Engineer: The target is a bacterial SRPBCC family protein, and the binder is a nanobody.

Target sequence: MKKTDSKRVVREYRMVHKARPERIFPLLCPVREYDWIPLWRCELLYTQSGVAELGCVFRTDFGDQWGPETWVVSHYRPGEKIAFVRTGALRTTRYEVILEGDRDDTALTHLTWRQEITGLNPEGDKLVAAPGDEEFQAMMAALNEMLAYYLATGKSLSLAHAADKLREESAG

Starting nanobody: QVQLQESGGGLVQAGGSLRLSCAASGNTFSSFISGWYRQAPGKEREFVAAILTAETTEYADSVKGRFTISRDNAKNTVYLQMNSLKPEDTAVYYCASGFGRYWGQGTQVTVSS

In silico complex, binder last:
């Protein structure tokens, strides 16, 4: 059995949204993300329910340095937690989203998005070890705005509106 | 830090073509949605085109069929091919990445009638 020197990074982002967990949880789904993430695309390979479920399989390819990746829903507790194993040629990611109702205001929900990313070979290790936290935070901030907009309006935040909103935040 | 630099703007006759480029330095155009926006004098900035992958793109209705966005990850560059240009396409064109968190300084496109 071979000991490895693989690189690993953990990234985390916290969100607060004005909606109950049972409203938010179904949106954390490769089928439902078409409703609130602009340009979301995936290849849905297996689901019996038609949405995310334990053992659901889908594939993404964002045209980035990571290449195509396959996702398996590895944990599924409605209203509380969804987790995925997301893997491709260069890395495997343990990805989870945990929902907790606010202690003082039952209309609020806290989400914790956590990615544990492990390189699978020397090329993957180089990319995992490279700086990437600022890029991760920017991506999560955009998803935060998209989710908030969808929860408030029932519509996907247009790219024009997302750009204007994030530019105001950066300038401010 | 991502820094974006647009190029390829200029003066062109109506019906002509231009190709804009947006080069990124620092971090890559990796998993970000990247795109082009434009702003004409006295108007609000408006969406033109966005790309996630070569097969996953979005265009404003006013440019569909005339403009094509593409990306070359090896060169860390996003392109906007603009054909059949009209005077109403006159604007400063801005490259954006990271869902609008990173912006270039803009490149002027002027279409004369």
């Amino acid at each position: 059995m071979k000991k490895t020197d693989s690189k690993r990074v953990v990234r985390e982002y916290r969100m607060v949204h004005k909606a109950r967990p049972e409203r938010i949880f179904p949106l954390l789904c490769p089928v439902r993300e078409y409703d609130w993430i602009p340009l979301w695309r995936c290849e849905l390979l297996y689901t019996q329910s038609g949405v995310a479920e334990l053992g659901c399989v889908f594939r993404t390819d964002f045209g980035d340095q990571w290449g195509p990746e396959t996702w398996v829903v590895s944990h599924y507790r409605p209203g509380e937690k969804i987790a995925f194993v997301r893997t491709g040629a260069l890395r495997t990611t343990r990805y989870e989203v945990i929902l907790e109702g606010d202690r003082d205001d039952t209309a609020l929900t806290h989400l914790t998005w956590r990615q544990e990313i492990t390189g699978l070979n020397p090329e993957g290790d180089k990319l995992v070890a490279a700086p990437g936290d600022e890029e991760f935070q920017a991506m999560m901030a955009a998803l935060n705005e998209m989710l908030a907009y969808y929860l408030a309006t029932g519509k996907s935040l247009s790219l024009a509106h997302a750009a204007d909103k994030l530019r105001e935040e950066s300038a401010g | 830090q991502v820094q974006l630099q647009e190029s390829g703007g200029g003066l062109v006759q109506a019906g002509g073509s231009l190709r804009l480029s947006c080069a990124a330095s620092g971090n890559t155009f990796s998993s970000f949605i990247s795109g082009w926006y434009r702003q004409a004098p006295g108007k609000e900035r408006e969406f033109v085109a966005a790309i996630l992958t070569a097969e996953t793109t979005e265009y404003a209705d006013s440019v569909k069929g005339r403009f094509t966005i593409s990306r070359d990850n090896a060169k860390n560059t996003v392109y906007l091919q603009m054909n059949s240009l009209k005077p109403e396409d006159t604007a400063v064109y801005y490259c954006a990445s990271g869902f609008g968190r990173y912006w270039g300084q803009g490149t002027q496109v002027t279409v004369s009638s």

Analyst: All structures and binding effects discussed here are computed predictions, not laboratory measurements.

Engineer: Numbering each chain sequentially, what does Phe29Tyr + Leu52Gly + Glu58Gln do to the nanobody?

Analyst: It is predicted to strengthen binding greatly, and becomes the baseline. In CDR1, Phe29 has no consistent partner, whereas Tyr29 rests against target Phe136 and Met139. In CDR2, Gln58 gains firmer contact with target Leu159. Gly52 gives up leucine's packing against target Leu39 and Phe62, but neighbouring Thr53 now hydrogen-bonds to the backbone of target Leu39 and Arg41. Removing a side chain may let the loop approach more closely, though the three substitutions share the credit.

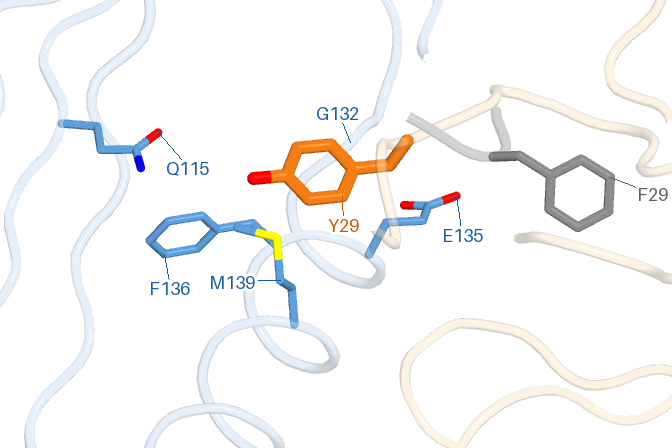
Phe29Tyr near target Glu135, Phe136 and Met139, with the old binder overlaid on the new pose: old side chain gray, new one orange, target residues blue. Only one of the repeated predictions is pictured each time, with dashes for its possible hydrogen bonds; the text goes by what most predictions agree on, which may be fewer bonds.

Engineer: What about Phe32Ala + Ala50Thr?

Analyst: Predicted affinity decreases, and the nanobody sits differently. Phe32 in CDR1 lies against target Ile37, Phe62 and Leu143, while alanine only grazes Phe62 and Gly63. Position 50 in CDR2 trades target Leu159 for Arg41. Losing a ring from a hydrophobic patch is a plausible cause, and the baseline stays.

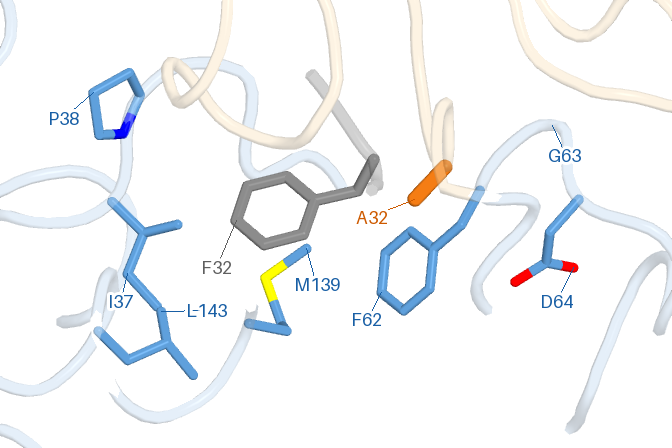
Phe32Ala beside target Ile37, Phe62 and Leu143.

Engineer: How does Ile33Glu + Thr57Val + Phe99Leu fare?

Analyst: This mutant is predicted to weaken binding sharply. Phe99 in CDR3 reaches target Pro38, Met146, Leu157, Leu159, Ala162 and Leu166, of which leucine keeps only Met146. Glu33 leaves target Pro38 and brings a charge against Leu159, while position 57 loses a marginal touch on Leu39. The main-chain hydrogen bond between Thr53 and target Leu39 also goes. Both the smaller side chain and the charge probably suit this nonpolar surface poorly.

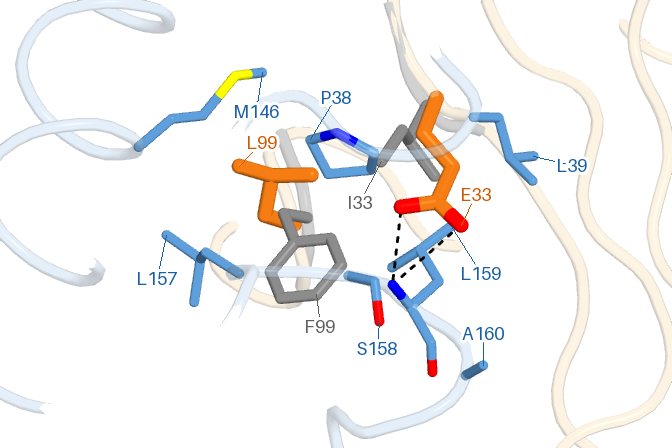
Phe99Leu and Ile33Glu near target Pro38, Met146 and Leu159, with the old binder overlaid on the new pose.

Engineer: And Tyr29Gln + Thr53Ile + Thr56Val?

Analyst: Predicted affinity decreases steeply. The mutant has no reliable placement, so only the baseline's contacts offer clues. There, Tyr29 meets target Phe136 and Met139, Thr56 lies against Leu39, and Thr53 bonds to the backbone of Leu39 and Arg41. Isoleucine lacks threonine's hydroxyl, so it may break that anchor.

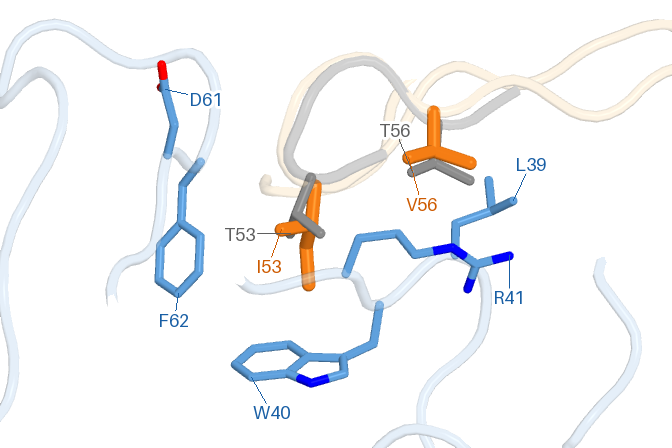
Thr53Ile and Thr56Val near target Leu39, Arg41 and Phe62, with the mutant overlaid on the earlier pose.

Engineer: What happens with Asn27Tyr + Thr28Val + Gly52Arg?

Analyst: A large decrease in affinity is predicted. In CDR1, Tyr27 replaces a hydrogen bond to the backbone of target Pro131 with contact on Glu135, and position 28 stays peripheral. Arg52 reaches target Leu39 and Phe62, as the original leucine does, and Thr53 loses its bonds to Leu39 and Arg41. That pattern suggests bulk at 52 obstructs the loop's hydrogen bonding.

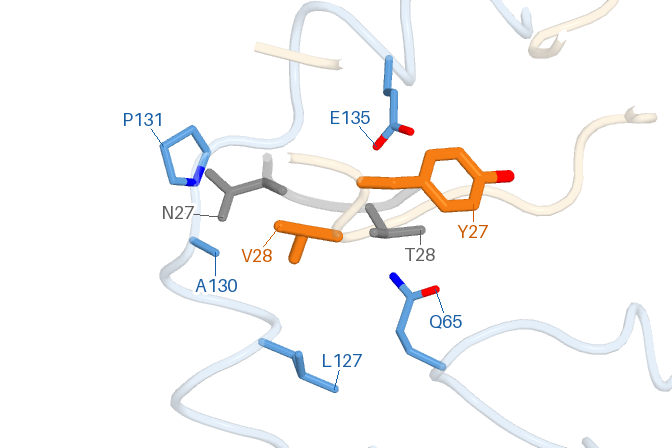
Asn27Tyr and Thr28Val near target Gln65, Pro131 and Glu135.

Engineer: What does Tyr29Phe + Ile33Leu + Gly100Pro give?

Analyst: It is predicted to weaken binding. Phe29 leaves target Phe136 and Met139 and only brushes Asp64. Leu33 moves from target Pro38 to Leu39 and Leu159. Pro100 gains contact with target Ala162 and Leu166, but neighbouring Arg101 loses Ala141. Proline may constrain CDR3 unhelpfully, although the contacts single out no cause.

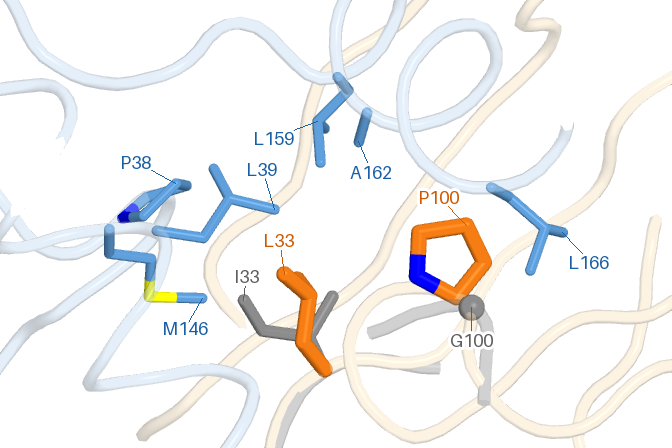
Ile33Leu and Gly100Pro near target Pro38, Leu39, Leu159, Ala162 and Leu166.

Engineer: How about Phe32Leu + Thr53Asp?

Analyst: Predicted affinity decreases greatly, and no trustworthy complex emerges. Leucine may fill Phe32's place among target Ile37, Phe62 and Leu143 less well. Aspartate puts a charge where Thr53 meets the target backbone, and unlike a hydroxyl it normally cannot donate a hydrogen bond. Either could be responsible.

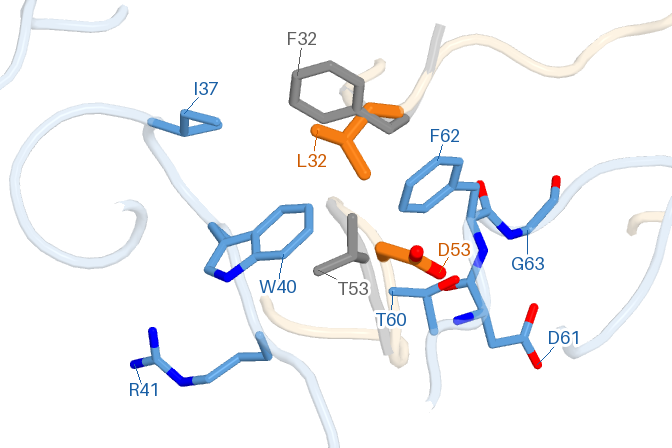
Phe32Leu and Thr53Asp near target Ile37, Arg41 and Phe62, with the mutant overlaid on the earlier pose.

Engineer: What is the effect of Gln58Ala + Gly100Met?

Analyst: The pair is predicted to weaken binding. Ala58 retains only a faint version of glutamine's contact with target Leu159, and Phe99 loses that residue too. Met100, like the glycine, merely skims the target, near Leu159, Ala163 and Leu166. Poorer coverage of Leu159 may explain the decline.

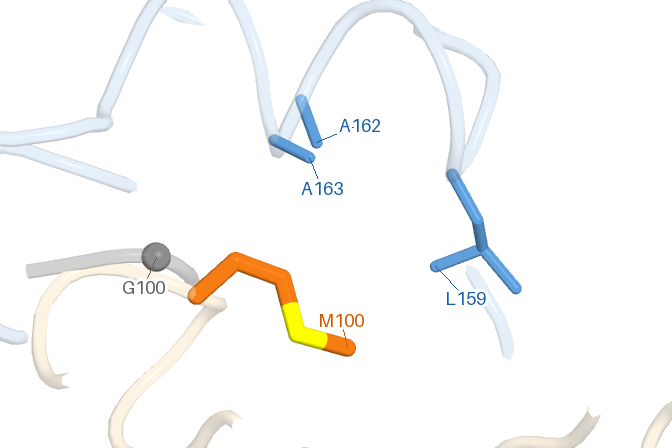
Gly100Met near target Leu159, Ala162 and Ala163.

Engineer: And Asn27His + Thr53Asp + Gly100Tyr?

Analyst: Predicted affinity decreases markedly, with the nanobody's position left uncertain. The substitutions affect Asn27's bond to target Pro131, Thr53's bonds to Leu39 and Arg41, and a glycine that just reaches Leu166. Every mutant replacing Thr53 fails to dock convincingly, which points to that residue without isolating it.

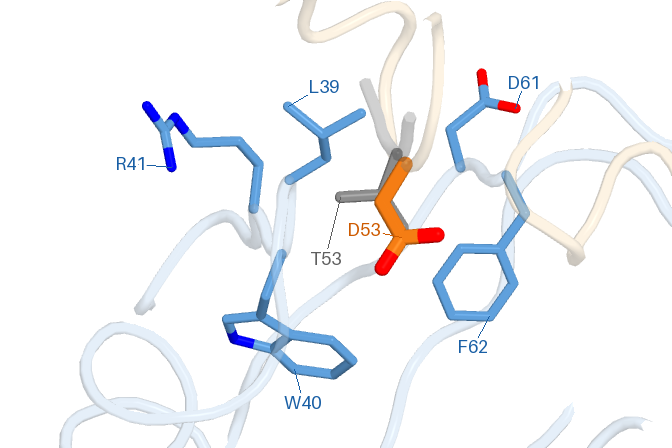
Thr53Asp near target Leu39, Arg41 and Phe62.

Engineer: What comes of Tyr29Phe + Ser31Phe?

Analyst: Predicted affinity increases, making this the new baseline. Ser31 in CDR1 has no lasting target contact, but Phe31 settles against target Met139, whose flexible, sulfur-containing side chain suits an aromatic partner. Phe29 leaves target Phe136 and Met139 and just grazes Gln65, so position 31 seems to take over at Met139. Thr56 also gains a hydrogen bond to target Arg41.

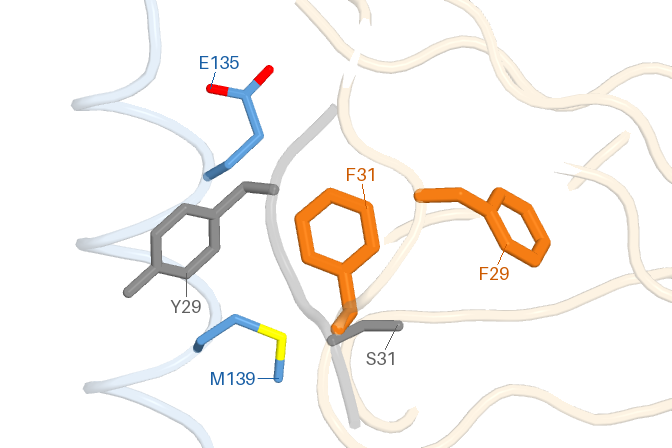
Tyr29Phe and Ser31Phe near target Glu135 and Met139, with the old binder overlaid on the new pose.

Engineer: From there, what does Phe29Tyr + Ala54Phe do?

Analyst: Predicted affinity is essentially unchanged, so the baseline stands. Tyr29 now meets target Trp66. Phe54 in CDR2 keeps alanine's contact with target Arg41 and its main-chain bond to Asp61, and spreads over Cys42, Glu43, Arg59 and Thr60. Asn27 regains its bond to target Pro131, but Thr56 loses its bond to Arg41 and Asn73 its contact with Asp64. A ring may gain little on such a polar surface.

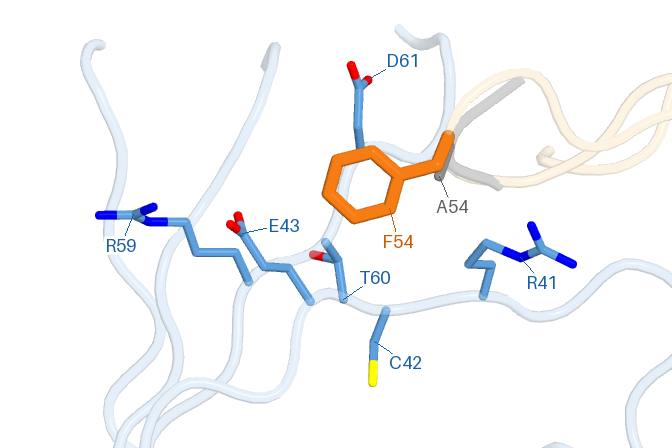
Ala54Phe beside target Arg41, Glu43, Arg59 and Asp61.

Engineer: What about Phe32Trp + Gly100Tyr?

Analyst: This is predicted to weaken binding. Trp32 keeps target Ile37 and Phe62, and exchanges Met139 for Trp40 and Leu143. Tyr100 presses against target Ala162, while framework Tyr37 loses that contact and Phe99 loses His161. Binder Glu44 also comes near target Asp164, a like charge, although Arg101 escapes a similar pairing with Lys165. The larger rings may displace their neighbours.

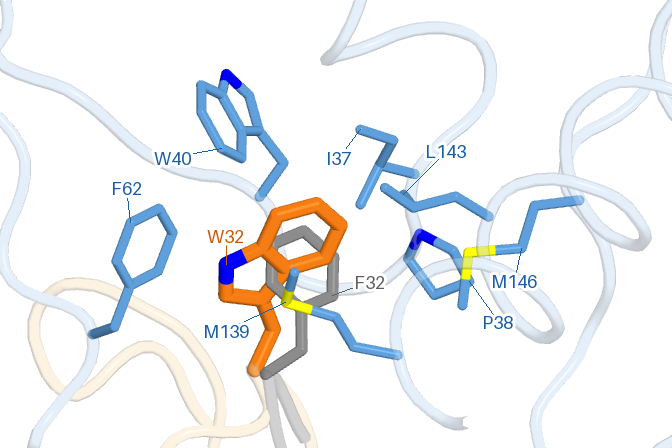
Phe32Trp among target Ile37, Trp40, Phe62, Met139 and Leu143.

Engineer: How does Asn27Tyr + Phe31Leu + Phe99Asn turn out?

Analyst: It is predicted to weaken binding substantially, and the nanobody moves on the target. Of Phe99's partners, target Met146, Leu157, Leu159 and His161, the small polar asparagine keeps only Leu157. Previously peripheral position 27 now meets target Pro131 and Met139, while Leu31 leaves Met139 for Ile37, Leu39 and Phe62. Phe32 loses target Ile37 and Phe62, suggesting that the hydrophobic contacts depend on one another.

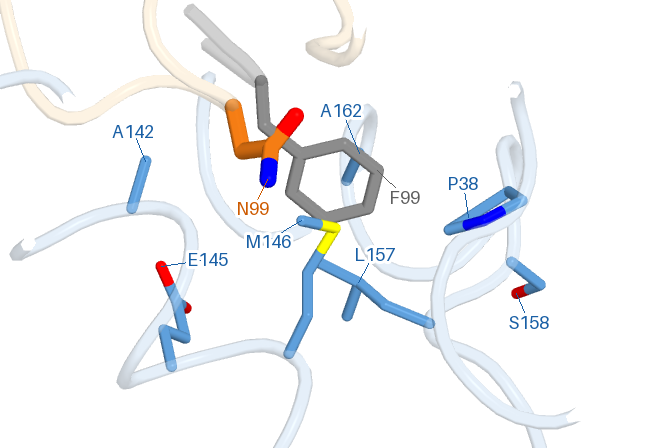
Phe99Asn near target Met146, Leu157 and Ala162.

Engineer: And Phe31Ser + Gly52Met + Phe99Gly?

Analyst: Predicted affinity decreases heavily, with no dependable binding position. The mutant removes the ring on target Met139 and the ring among Met146, Leu157 and Leu159, and returns bulk to position 52 beside Leu39. Each could plausibly hurt, and their effects cannot be separated.

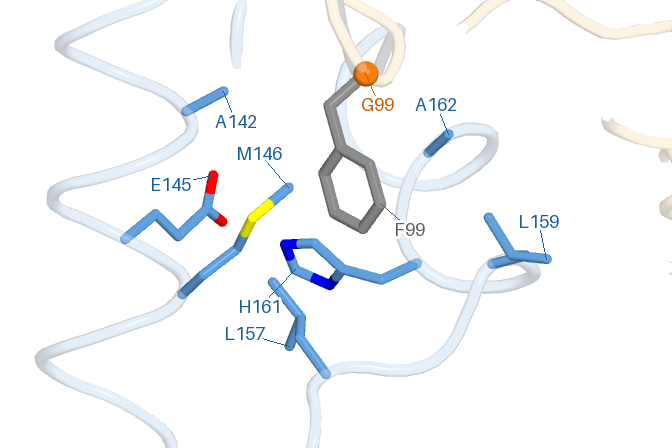
Phe99Gly near target Met146, Leu157, Leu159 and His161, with the mutant overlaid on the earlier pose.

Engineer: What does Ile33Leu + Thr56Ser do?

Analyst: Predicted affinity stays about level, and the baseline is kept. Leu33 retains target Pro38 and adds Met146. Ser56 still contacts target Leu39 and Arg41, but hydrogen-bonds to the Leu39 backbone instead of Arg41. Both substitutions preserve the side chain's character, which probably explains the tolerance.

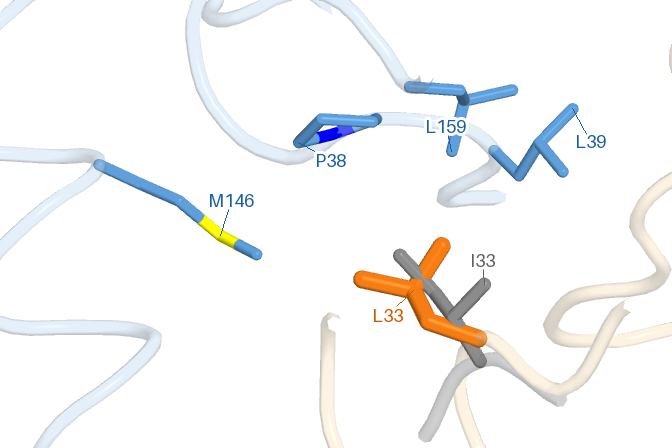
Ile33Leu near target Pro38, Leu39, Met146 and Leu159.

Engineer: Which design is best overall?

Analyst: The one carrying Ser31Phe + Leu52Gly + Glu58Gln, with position 29 back at phenylalanine. It is predicted to bind far more strongly than the start, with a confidently modelled interface.

Final nanobody: QVQLQESGGGLVQAGGSLRLSCAASGNTFSFFISGWYRQAPGKEREFVAAIGTAETTQYADSVKGRFTISRDNAKNTVYLQMNSLKPEDTAVYYCASGFGRYWGQGTQVTVSS

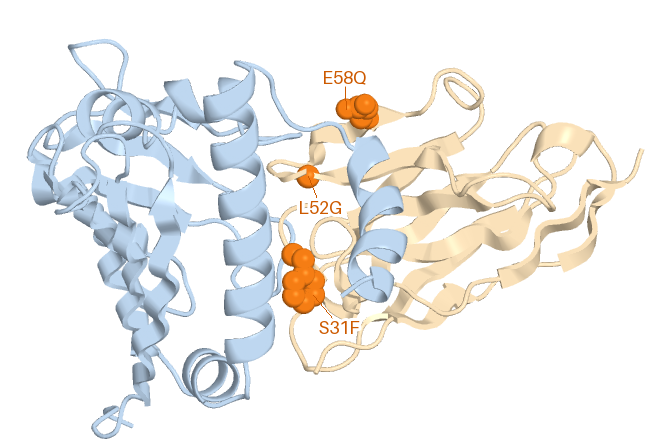
The final complex, with the target pale blue, the binder pale orange and side chains that differ from the start as orange spheres.

Engineer: So what does this target want from a binder?

Analyst: The predictions favor phenylalanines on its hydrophobic patches: binder position 31 on target Met139, 32 against Ile37 and Phe62, and 99 among Met146, Leu157 and Leu159. In CDR2 they favor glycine at 52 and threonine at 53, which bonds to the backbone of target Leu39 and Arg41. Gln58 and framework Tyr37 and Phe47 surround target Leu159, and binder Arg101 forms a salt bridge with target Glu145. There appears to be latitude for isoleucine or leucine at 33, threonine or serine at 56, and an aromatic ring at 54.

They disfavor bulk at 52, replacing Phe32, Thr53 or Phe99, a charge at 33, and enlarging Gly100. Because every mutant combines substitutions, these preferences for individual positions remain inferences.